# Fitting an antibody to a DUF4286 family protein

A proline in a surface loop, just beyond a helix, marks this site on the target, a DUF4286 family protein from Pseudomonadota.

Target sequence: MKFTYVVLTNPTSPEDEAEFNRWYTEQHLKDVLRVPGVVSAQRYKRTEKQRGSGPQQWSYLALYECDAKDPDVVTNGIQERYNTPDMVISPTLAEARYACYFEPITDVVRKPGA

Starting antibody Fv: VH: EVQLVESGGGLIQPGGSLRLSCVVSGFRISNNQMSWIRQAPGKGLEWVSVIFINGYTKYADSVKGRFTISRDSSQNTLYLQMNSLRAEDTAVYYCARRDVRTMAWGQGTLVTVSS VL: DIQMTQSPSPLSASVGDRVTITCQASQDIDKYLNWYQQKPGKAPKLLIHDASTLEAGVPSRFSGSGSGTDFTFTISSLQPEDIATYYCQQIKTWLVTFGGGTKVEIK

Predicted structure:
Amino acid sequence: MKFTYVVLTNPTSPEDEAEFNRWYTEQHLKDVLRVPGVVSAQRYKRTEKQRGSGPQQWSYLALYECDAKDPDVVTNGIQERYNTPDMVISPTLAEARYACYFEPITDVVRKPGA
Amino acid sequence: EVQLVESGGGLIQPGGSLRLSCVVSGFRISNNQMSWIRQAPGKGLEWVSVIFINGYTKYADSVKGRFTISRDSSQNTLYLQMNSLRAEDTAVYYCARRDVRTMAWGQGTLVTVSS
Amino acid sequence: DIQMTQSPSPLSASVGDRVTITCQASQDIDKYLNWYQQKPGKAPKLLIHDASTLEAGVPSRFSGSGSGTDFTFTISSLQPEDIATYYCQQIKTWLVTFGGGTKVEIK
């Protein structure tokens, strides 16, 4: 089945942000991509301008596209690697984070006539 | 300071049950991969069980179905429930916290299974 | 599972001898190998991590080398207090595994 692993994170402090981004981009994405069932990864930074004043507690997003028997394949693969040499976790990663699996309920919908 | 203190060992007859405890300090148990490792008298070190940060557990084949690892985050304590004990389960049982490159160990608690 | 094969077991040597213990992993473990000293009735004590990095307070007569699958632990000049059993441990994967141990005795 196909699903998206959505991860929202912060660095531990503004002083840690540069190392957080270096570690995440240069090491962590690759380590997660080695987990069975993870197909692709992309990182995003929250833009300064937003539509509203709602909750904006997360500065960074990672989207992992997955294809596996079920999400437990990815969960177990991550847990077996987490904080080992196969997936070193930076101390600059804030403990509080959002992580959730979502499955598509539509095909990609595109603007007509584009 | 990181400390791990095991307790609950003792003498038990074959077929009996025993629950080991490991109280930890200097870190939160729920944020760490925790293991039980044992050593039979005069023998080497043998991994027994692990509980991962997400609560998933794994067991050595020799104890699977008889032993249960668990934790209590409010008491910062790791447990090993040992059922249907056999003479070959006689060992010093160590509580361990896994870090990336090293482990922190307790001093161990002796379990003796004899008739 | 990664099997760790340790040799010799046991080992007898004289005070002042160079002692060499080897450990072979069944798969590439890079440098993620630890060496422990265990004295009777005591918990294992970490001496070396990352194959060659001495822990604080460990005497310089202890050393480690190697990477990949083949690792060596050396005591450059055996002292009476070094009588112990020595274990290697791979820590590359979630399932840590240990060598069978080398009991070092004085002749």
């Amino acid at each position: 089945m196909k699903f998206t692993y959505v991860v929202l994170t912060n660095p531990t402090s503004p002083e840690d942000e540069a190392e957080f981004n270096r570690w995440y981009t240069e090491q962590h994405l690759k380590d997660v991509l080695r987990v069975p069932g993870v197909v692709s990864a992309q990182r995003y930074k929250r833009t300064e301008k937003q539509r509203g004043s709602g909750p904006q507690q997360w500065s960074y997003l990672a989207l992992y596209e997955c294809d596996a028997k079920d999400p437990d394949v990815v969960t177990n693969g991550i847990q077996e690697r987490y904080n080992t040499p196969d997936m070193v976790i930076s101390p600059t990663l804030a403990e509080a984070r959002y992580a959730c699996y979502f499955e598509p309920i539509t095909d990609v919908v595109r603007k007509p006539g584009a | 300071e990181v400390q791990l203190v095991e307790s609950g060992g003792g003498l038990i007859q074959p077929g009996g049950s025993l629950r080991l405890s490991c109280v930890v300090s200097g870190f939160r148990i729920s944020n760490n991969q925790m293991s039980w490792i044992r050593q039979a008298p005069g023998k080497g070190l043998e991994w027994v069980s692990v509980i991962f940060i997400n609560g998933y557990t794994k067991y050595a084949d020799s104890v699977k179905g008889r032993f249960t690892i668990s934790r209590d985050s409010s008491q910062n304590t790791l447990y090993l429930q040992m059922n249907s004990l056999r003479a070959e389960d006689t060992a010093v049982y160590y509580c361990a916290r896994r870090d990336v490159r090293t482990m922190a160990w307790g001093q161990g608690t002796l379990v003796t299974v004899s008739s | 599972d990664i099997q760790m094969t340790q040799s010799p077991s046991p080992l007898s040597a004289s005070v002042g001898d160079r002692v060499t213990i080897t450990c072979q992993a069944s798969q590439d473990i890079d440098k993620y190998l630890n060496w422990y000293q265990q004295k009777p009735g005591k918990a294992p004590k970490l001496l070396i991590h990352d194959a060659s990095t001495l822990e604080a307070g460990v005497p310089s007569r202890f050393s480690g080398s190697g990477s990949g699958t083949d690792f060596t632990f050396t005591i450059s000049s055996l002292q009476p207090e070094d009588i112990a059993t020595y274990y290697c441990q791979q820590i590359k994967t979630w399932l840590v595994t240990f060598g069978g141990g080398t009991k070092v005795e004085i002749k």

All structures and outcomes here are computed, not measured. HC and LC mark the antibody's heavy and light chains, and unprefixed residues belong to the target. Numbering is sequential along each chain. Each round alters the template, the best design so far.

## Round 1

Problem: HC Val100 in CDR-H3 touches loop residues Asn83, Thr84 and Pro85, while LC Tyr32 in CDR-L1 meets Pro85. What do HC V100A and LC Y32H do?

Solution: Predicted affinity is about the same, so the template stays. Alanine touches Thr84 and Val88, and histidine keeps Pro85. A new backbone hydrogen bond to Asn83 may offset alanine's smaller size.

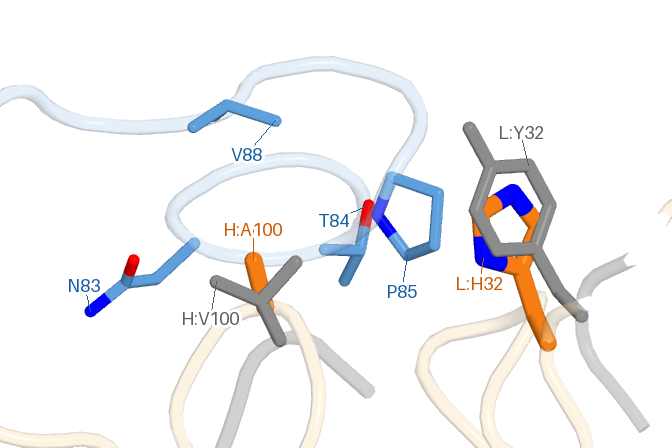
HC V100A and LC Y32H beside Asn83, Thr84, Pro85 and Val88, with old side chains gray, new ones orange and target residues blue. In every panel, a dashed line is a polar contact in that particular model; the text goes by what most predictions agree on, which may be fewer bonds.

## Round 2

Problem: HC Asn54 in CDR-H2 rests against the helix at Gln79, and LC Tyr32 against Pro85. How does HC N54T with LC Y32Q fare?

Solution: The pair is predicted to weaken binding greatly. No reliable pose emerges, though losing a ring against proline may contribute.

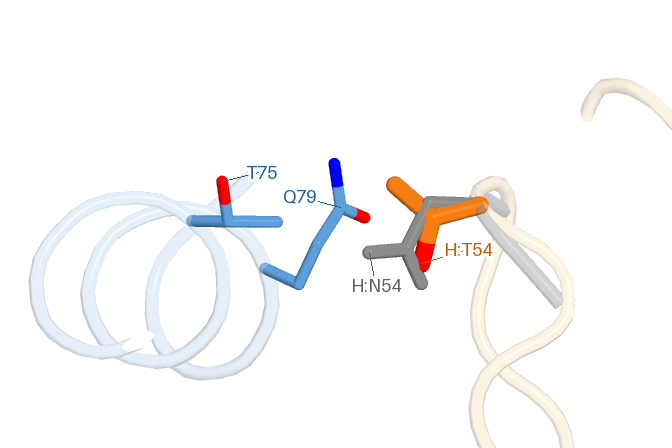
HC N54T near Thr75 and Gln79, overlaid on the earlier pose.

## Round 3

Problem: HC V100L enlarges the side chain touching Asn83, Thr84 and Pro85. What follows?

Solution: Predicted affinity is lower. The binding geometry is uncertain, so contacts cannot explain why.

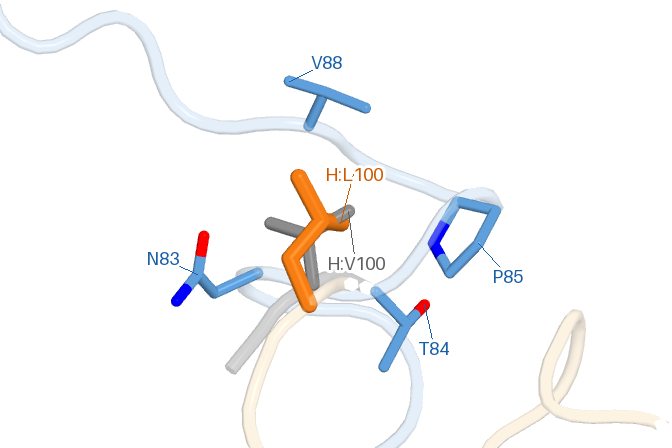
HC V100L beside Asn83, Thr84, Pro85 and Val88.

## Round 4

Problem: HC Tyr56 in CDR-H2 lies against helix residues Thr75 and Asn76. What does HC Y56N do?

Solution: The modelled interaction gets much stronger, and this becomes the template. Asparagine touches and hydrogen-bonds to Gln79, which HC Asn54 stops leaning on, and HC Arg28 gains a salt bridge to Glu95. A compact amide probably suits this polar helix better than a bulky ring.

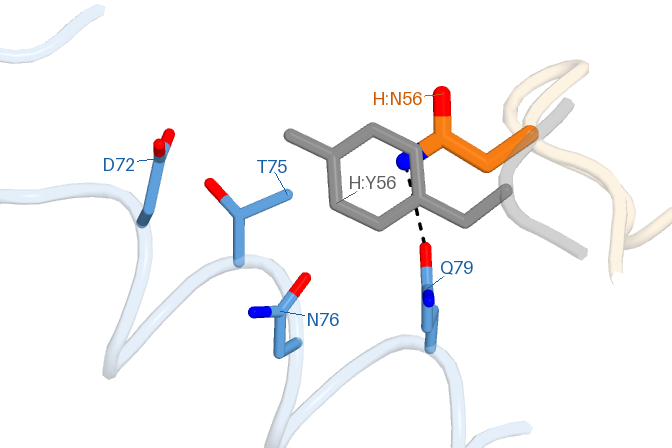
HC Y56N near Thr75, Asn76 and Gln79.

## Round 5

Problem: HC Asn56 hydrogen-bonds to Gln79, while HC Val100 and LC Tyr32 touch the Pro85 loop. What about HC N56S, HC V100W and LC Y32W?

Solution: This is expected to be a much weaker binder. It cannot be placed reliably, perhaps because two tryptophans crowd the loop.

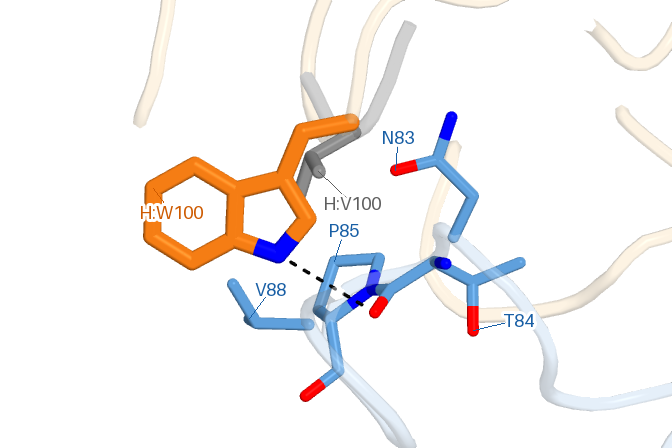
HC V100W beside Asn83, Thr84, Pro85 and Val88.

## Round 6

Problem: HC Val100 touches Asn83, Thr84, Pro85 and Val88, and LC Lys92 in CDR-L3 forms a salt bridge with Asp86. How do HC V100L and LC K92R fare?

Solution: The variant is predicted to bind more tightly, and both replacements carry forward. Leucine keeps valine's contacts, while arginine keeps the bridge and reaches Pro85. HC Asp99 gains a hydrogen bond to Asn83, and HC Arg98 leaves Thr84. Given round 3, leucine's value probably depends on its surroundings.

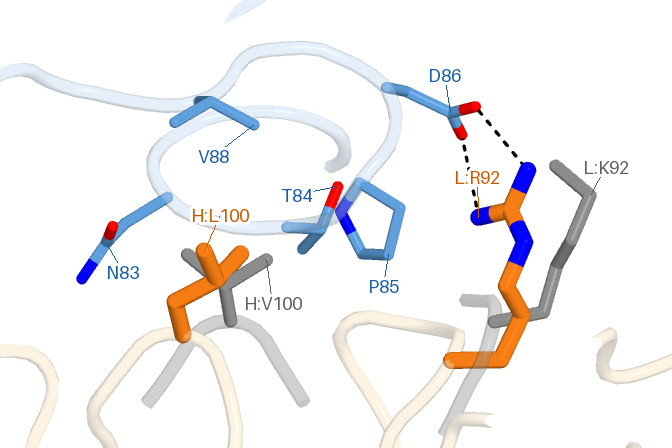
HC V100L and LC K92R around Asn83, Pro85 and Asp86.

## Round 7

Problem: HC Asn56 hydrogen-bonds to Gln79. What happens when HC N56Y restores tyrosine?

Solution: The modelled interaction gets weaker. Tyrosine touches Asn76, and HC positions 54 and 56 both lose their hydrogen bonds to Gln79, suggesting that these bonds matter.

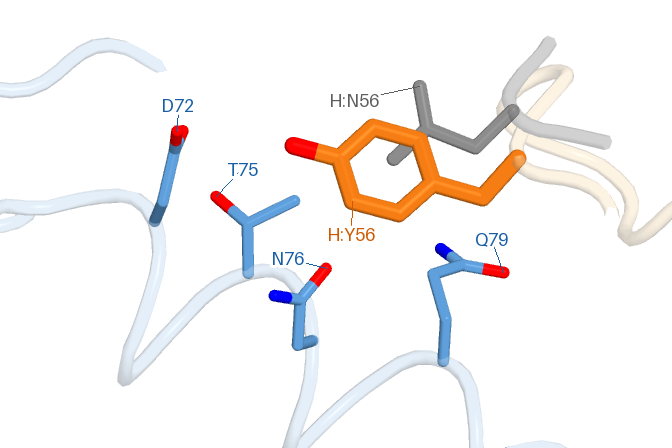
HC N56Y near Thr75, Asn76 and Gln79.

## Round 8

Problem: HC Asn54 hydrogen-bonds to Gln79, and HC Leu100 covers the Pro85 loop. What do HC N54A and HC L100T do?

Solution: Predicted affinity is far lower. Alanine merely touches Gln79, and HC Asn56 loses its bond there, although the HC Ile53 backbone gains one. Threonine hydrogen-bonds to Asn83 but leaves Pro85 and Val88. The losses at either site may outweigh the gains.

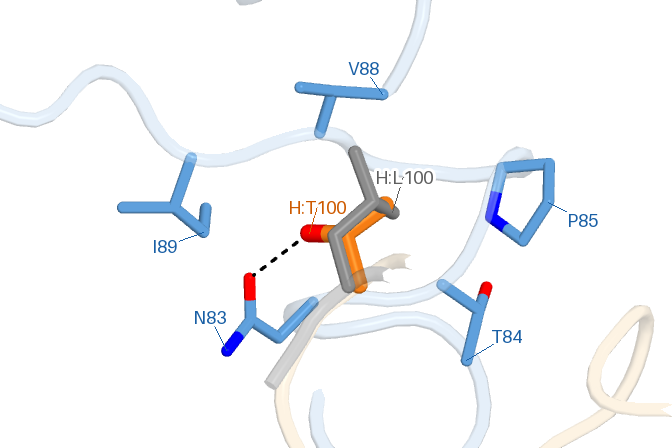
HC L100T beside Asn83, Thr84, Pro85 and Val88.

## Round 9

Problem: HC Asn31 in CDR-H1 hydrogen-bonds to Glu95, and HC Phe52 in CDR-H2 leans on Gln79. What follows HC N31I with HC F52I?

Solution: The variant is predicted to bind far more weakly. Its pose is uncertain, but isoleucine supplies neither a side-chain hydrogen bond nor a flat ring, and either could matter.

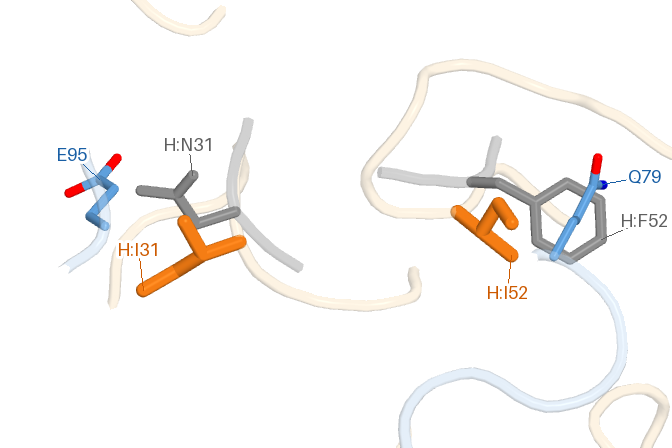
HC N31I and HC F52I with Gln79 and Glu95.

## Round 10

Problem: HC Leu100 and LC Tyr32 both touch Pro85. How do HC L100I and LC Y32M fare?

Solution: The modelled interaction gets much weaker, with no dependable pose. Isoleucine's branching near the backbone or the missing aromatic ring might spoil the fit.

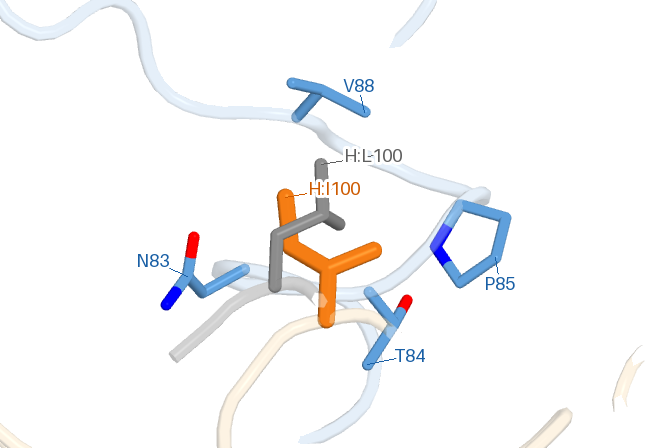
HC L100I beside Asn83, Thr84, Pro85 and Val88.

## Round 11

Problem: LC Tyr32 and LC Arg92 meet Pro85, and the arginine pairs with Asp86. What about LC Y32F and LC R92F?

Solution: These replacements are predicted to weaken binding sharply. The contacts are unresolved, but removing Asp86's positive partner is a plausible cause.

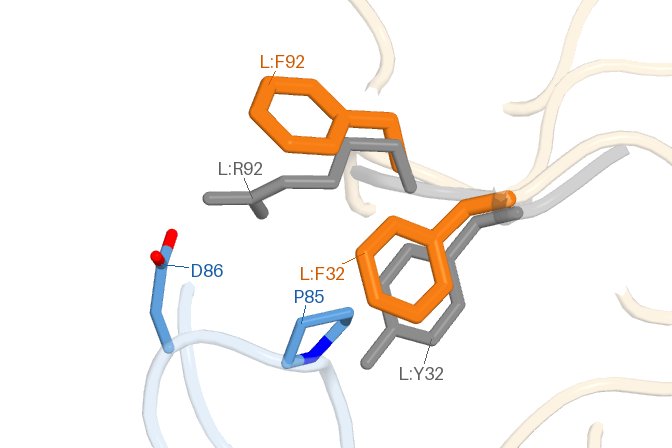
LC R92F and LC Y32F near Pro85 and Asp86, overlaid on the earlier pose.

## Round 12

Problem: HC Ile53 touches Tyr82, HC Asn54 hydrogen-bonds to Gln79, and HC Arg98 in CDR-H3 only grazes the Pro85 loop. What do HC I53L, HC N54T and HC R98K do?

Solution: Predicted affinity is higher, and all three enter the template. Leucine and threonine preserve their predecessors' contacts, while lysine hydrogen-bonds to the Asn83 backbone. That bond may help, though no replacement is tested alone.

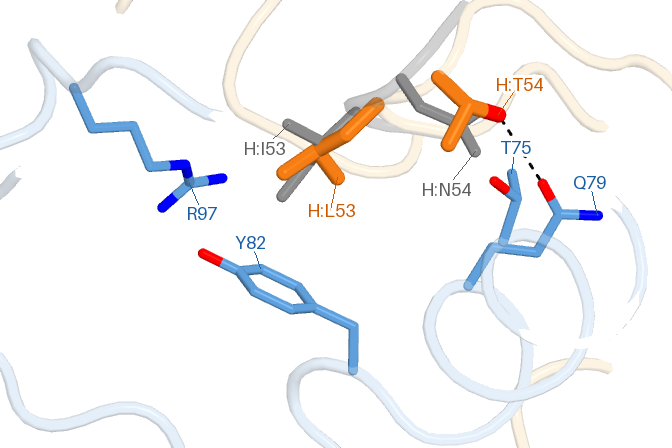
HC N54T and HC I53L near Gln79 and Tyr82.

## Round 13

Problem: HC Thr54 hydrogen-bonds to Gln79, HC Leu100 covers the loop, and LC Trp94 in CDR-L3 rests on Glu80. What follows HC T54S, HC L100V and LC W94Y?

Solution: A much weaker binder is expected. All three smaller residues keep their partners, but among other shifts, HC Lys58 loses its salt bridge to Glu80, which may contribute.

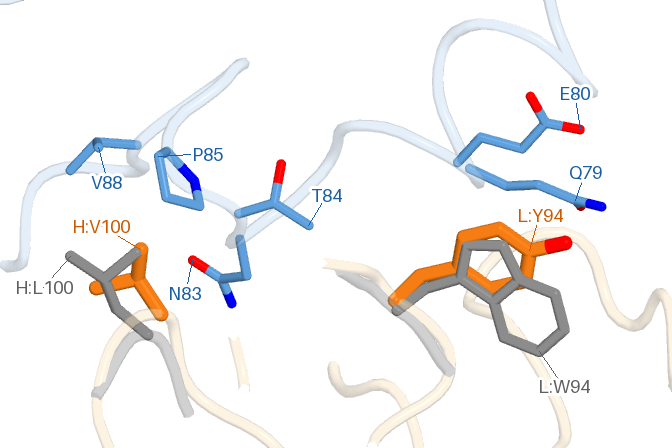
HC L100V and LC W94Y near Glu80, Asn83 and Pro85.

## Round 14

Problem: HC Lys58 pairs with Glu80, and LC Arg92 with Asp86. How do HC K58Y and LC R92W fare?

Solution: Predicted affinity is much lower. No trustworthy pose results, possibly because neutral rings cannot replace either salt bridge.

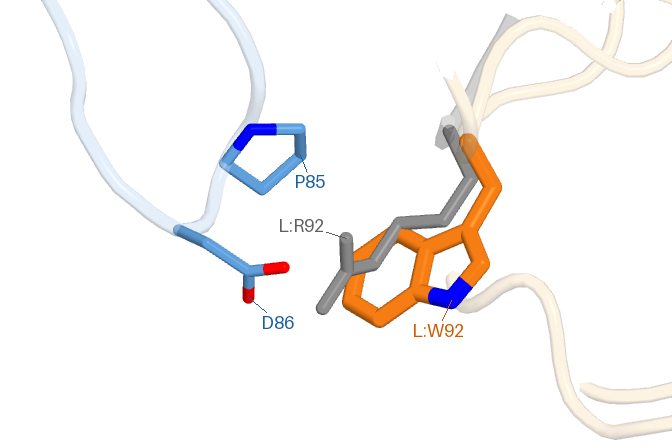
LC R92W near Pro85 and Asp86, overlaid on the earlier pose.

## Round 15

Problem: HC Leu100 touches Asn83, Thr84, Pro85 and Val88. What does HC L100P do?

Solution: It is predicted to weaken binding greatly. Proline reaches only Asn83, and HC Asp99 loses its hydrogen bond there. The short, rigid ring probably covers too little and constrains CDR-H3.

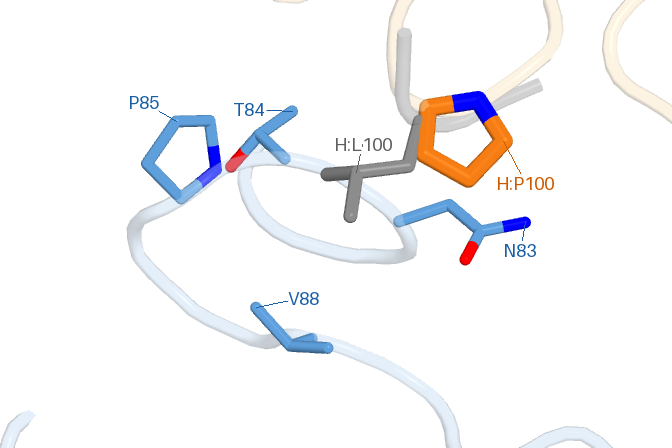
HC L100P beside Asn83, Thr84, Pro85 and Val88.

## What the predictions favor

The best design, from round 12, is predicted to bind far more tightly than the start. It carries HC I53L, HC N54T, HC Y56N, HC R98K, HC V100L and LC K92R.

Final sequence: VH: EVQLVESGGGLIQPGGSLRLSCVVSGFRISNNQMSWIRQAPGKGLEWVSVIFLTGNTKYADSVKGRFTISRDSSQNTLYLQMNSLRAEDTAVYYCARKDLRTMAWGQGTLVTVSS VL: DIQMTQSPSPLSASVGDRVTITCQASQDIDKYLNWYQQKPGKAPKLLIHDASTLEAGVPSRFSGSGSGTDFTFTISSLQPEDIATYYCQQIRTWLVTFGGGTKVEIK

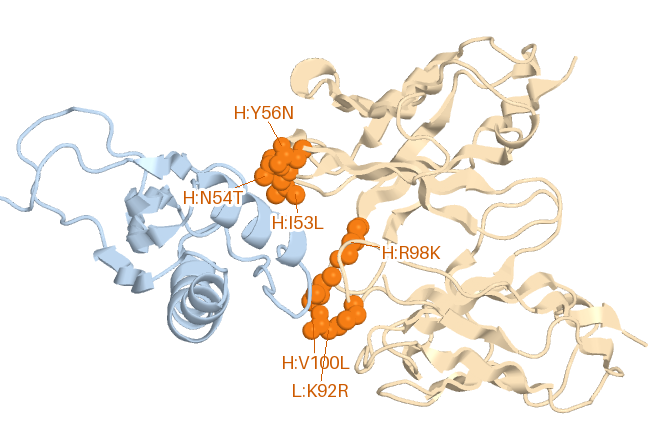
The final complex, with the target pale blue, the binder pale orange and changed side chains as orange spheres.

Along the helix, the predictions favor compact hydrogen-bonding partners for Gln79 at HC 54 and HC 56, with the clearest evidence for HC Asn56. Glu80 and Asp86 appear to want positive charges at HC 58 and LC 92. Polar residues at HC 98 and HC 99 engage Asn83, as HC Asn31 does Glu95.

Nonpolar contact comes from leucines at HC 53 on Tyr82 and HC 100 on the Pro85 loop, the latter favored only alongside other replacements. Aromatic rings at HC 52, LC 32 and LC 94 cover Gln79, Pro85 and Glu80, respectively.

The predictions argue against tyrosine at HC 56 and proline at HC 100. Less certainly, since those replacements came in groups, they also disfavor removing the salt bridges or the aromatic rings.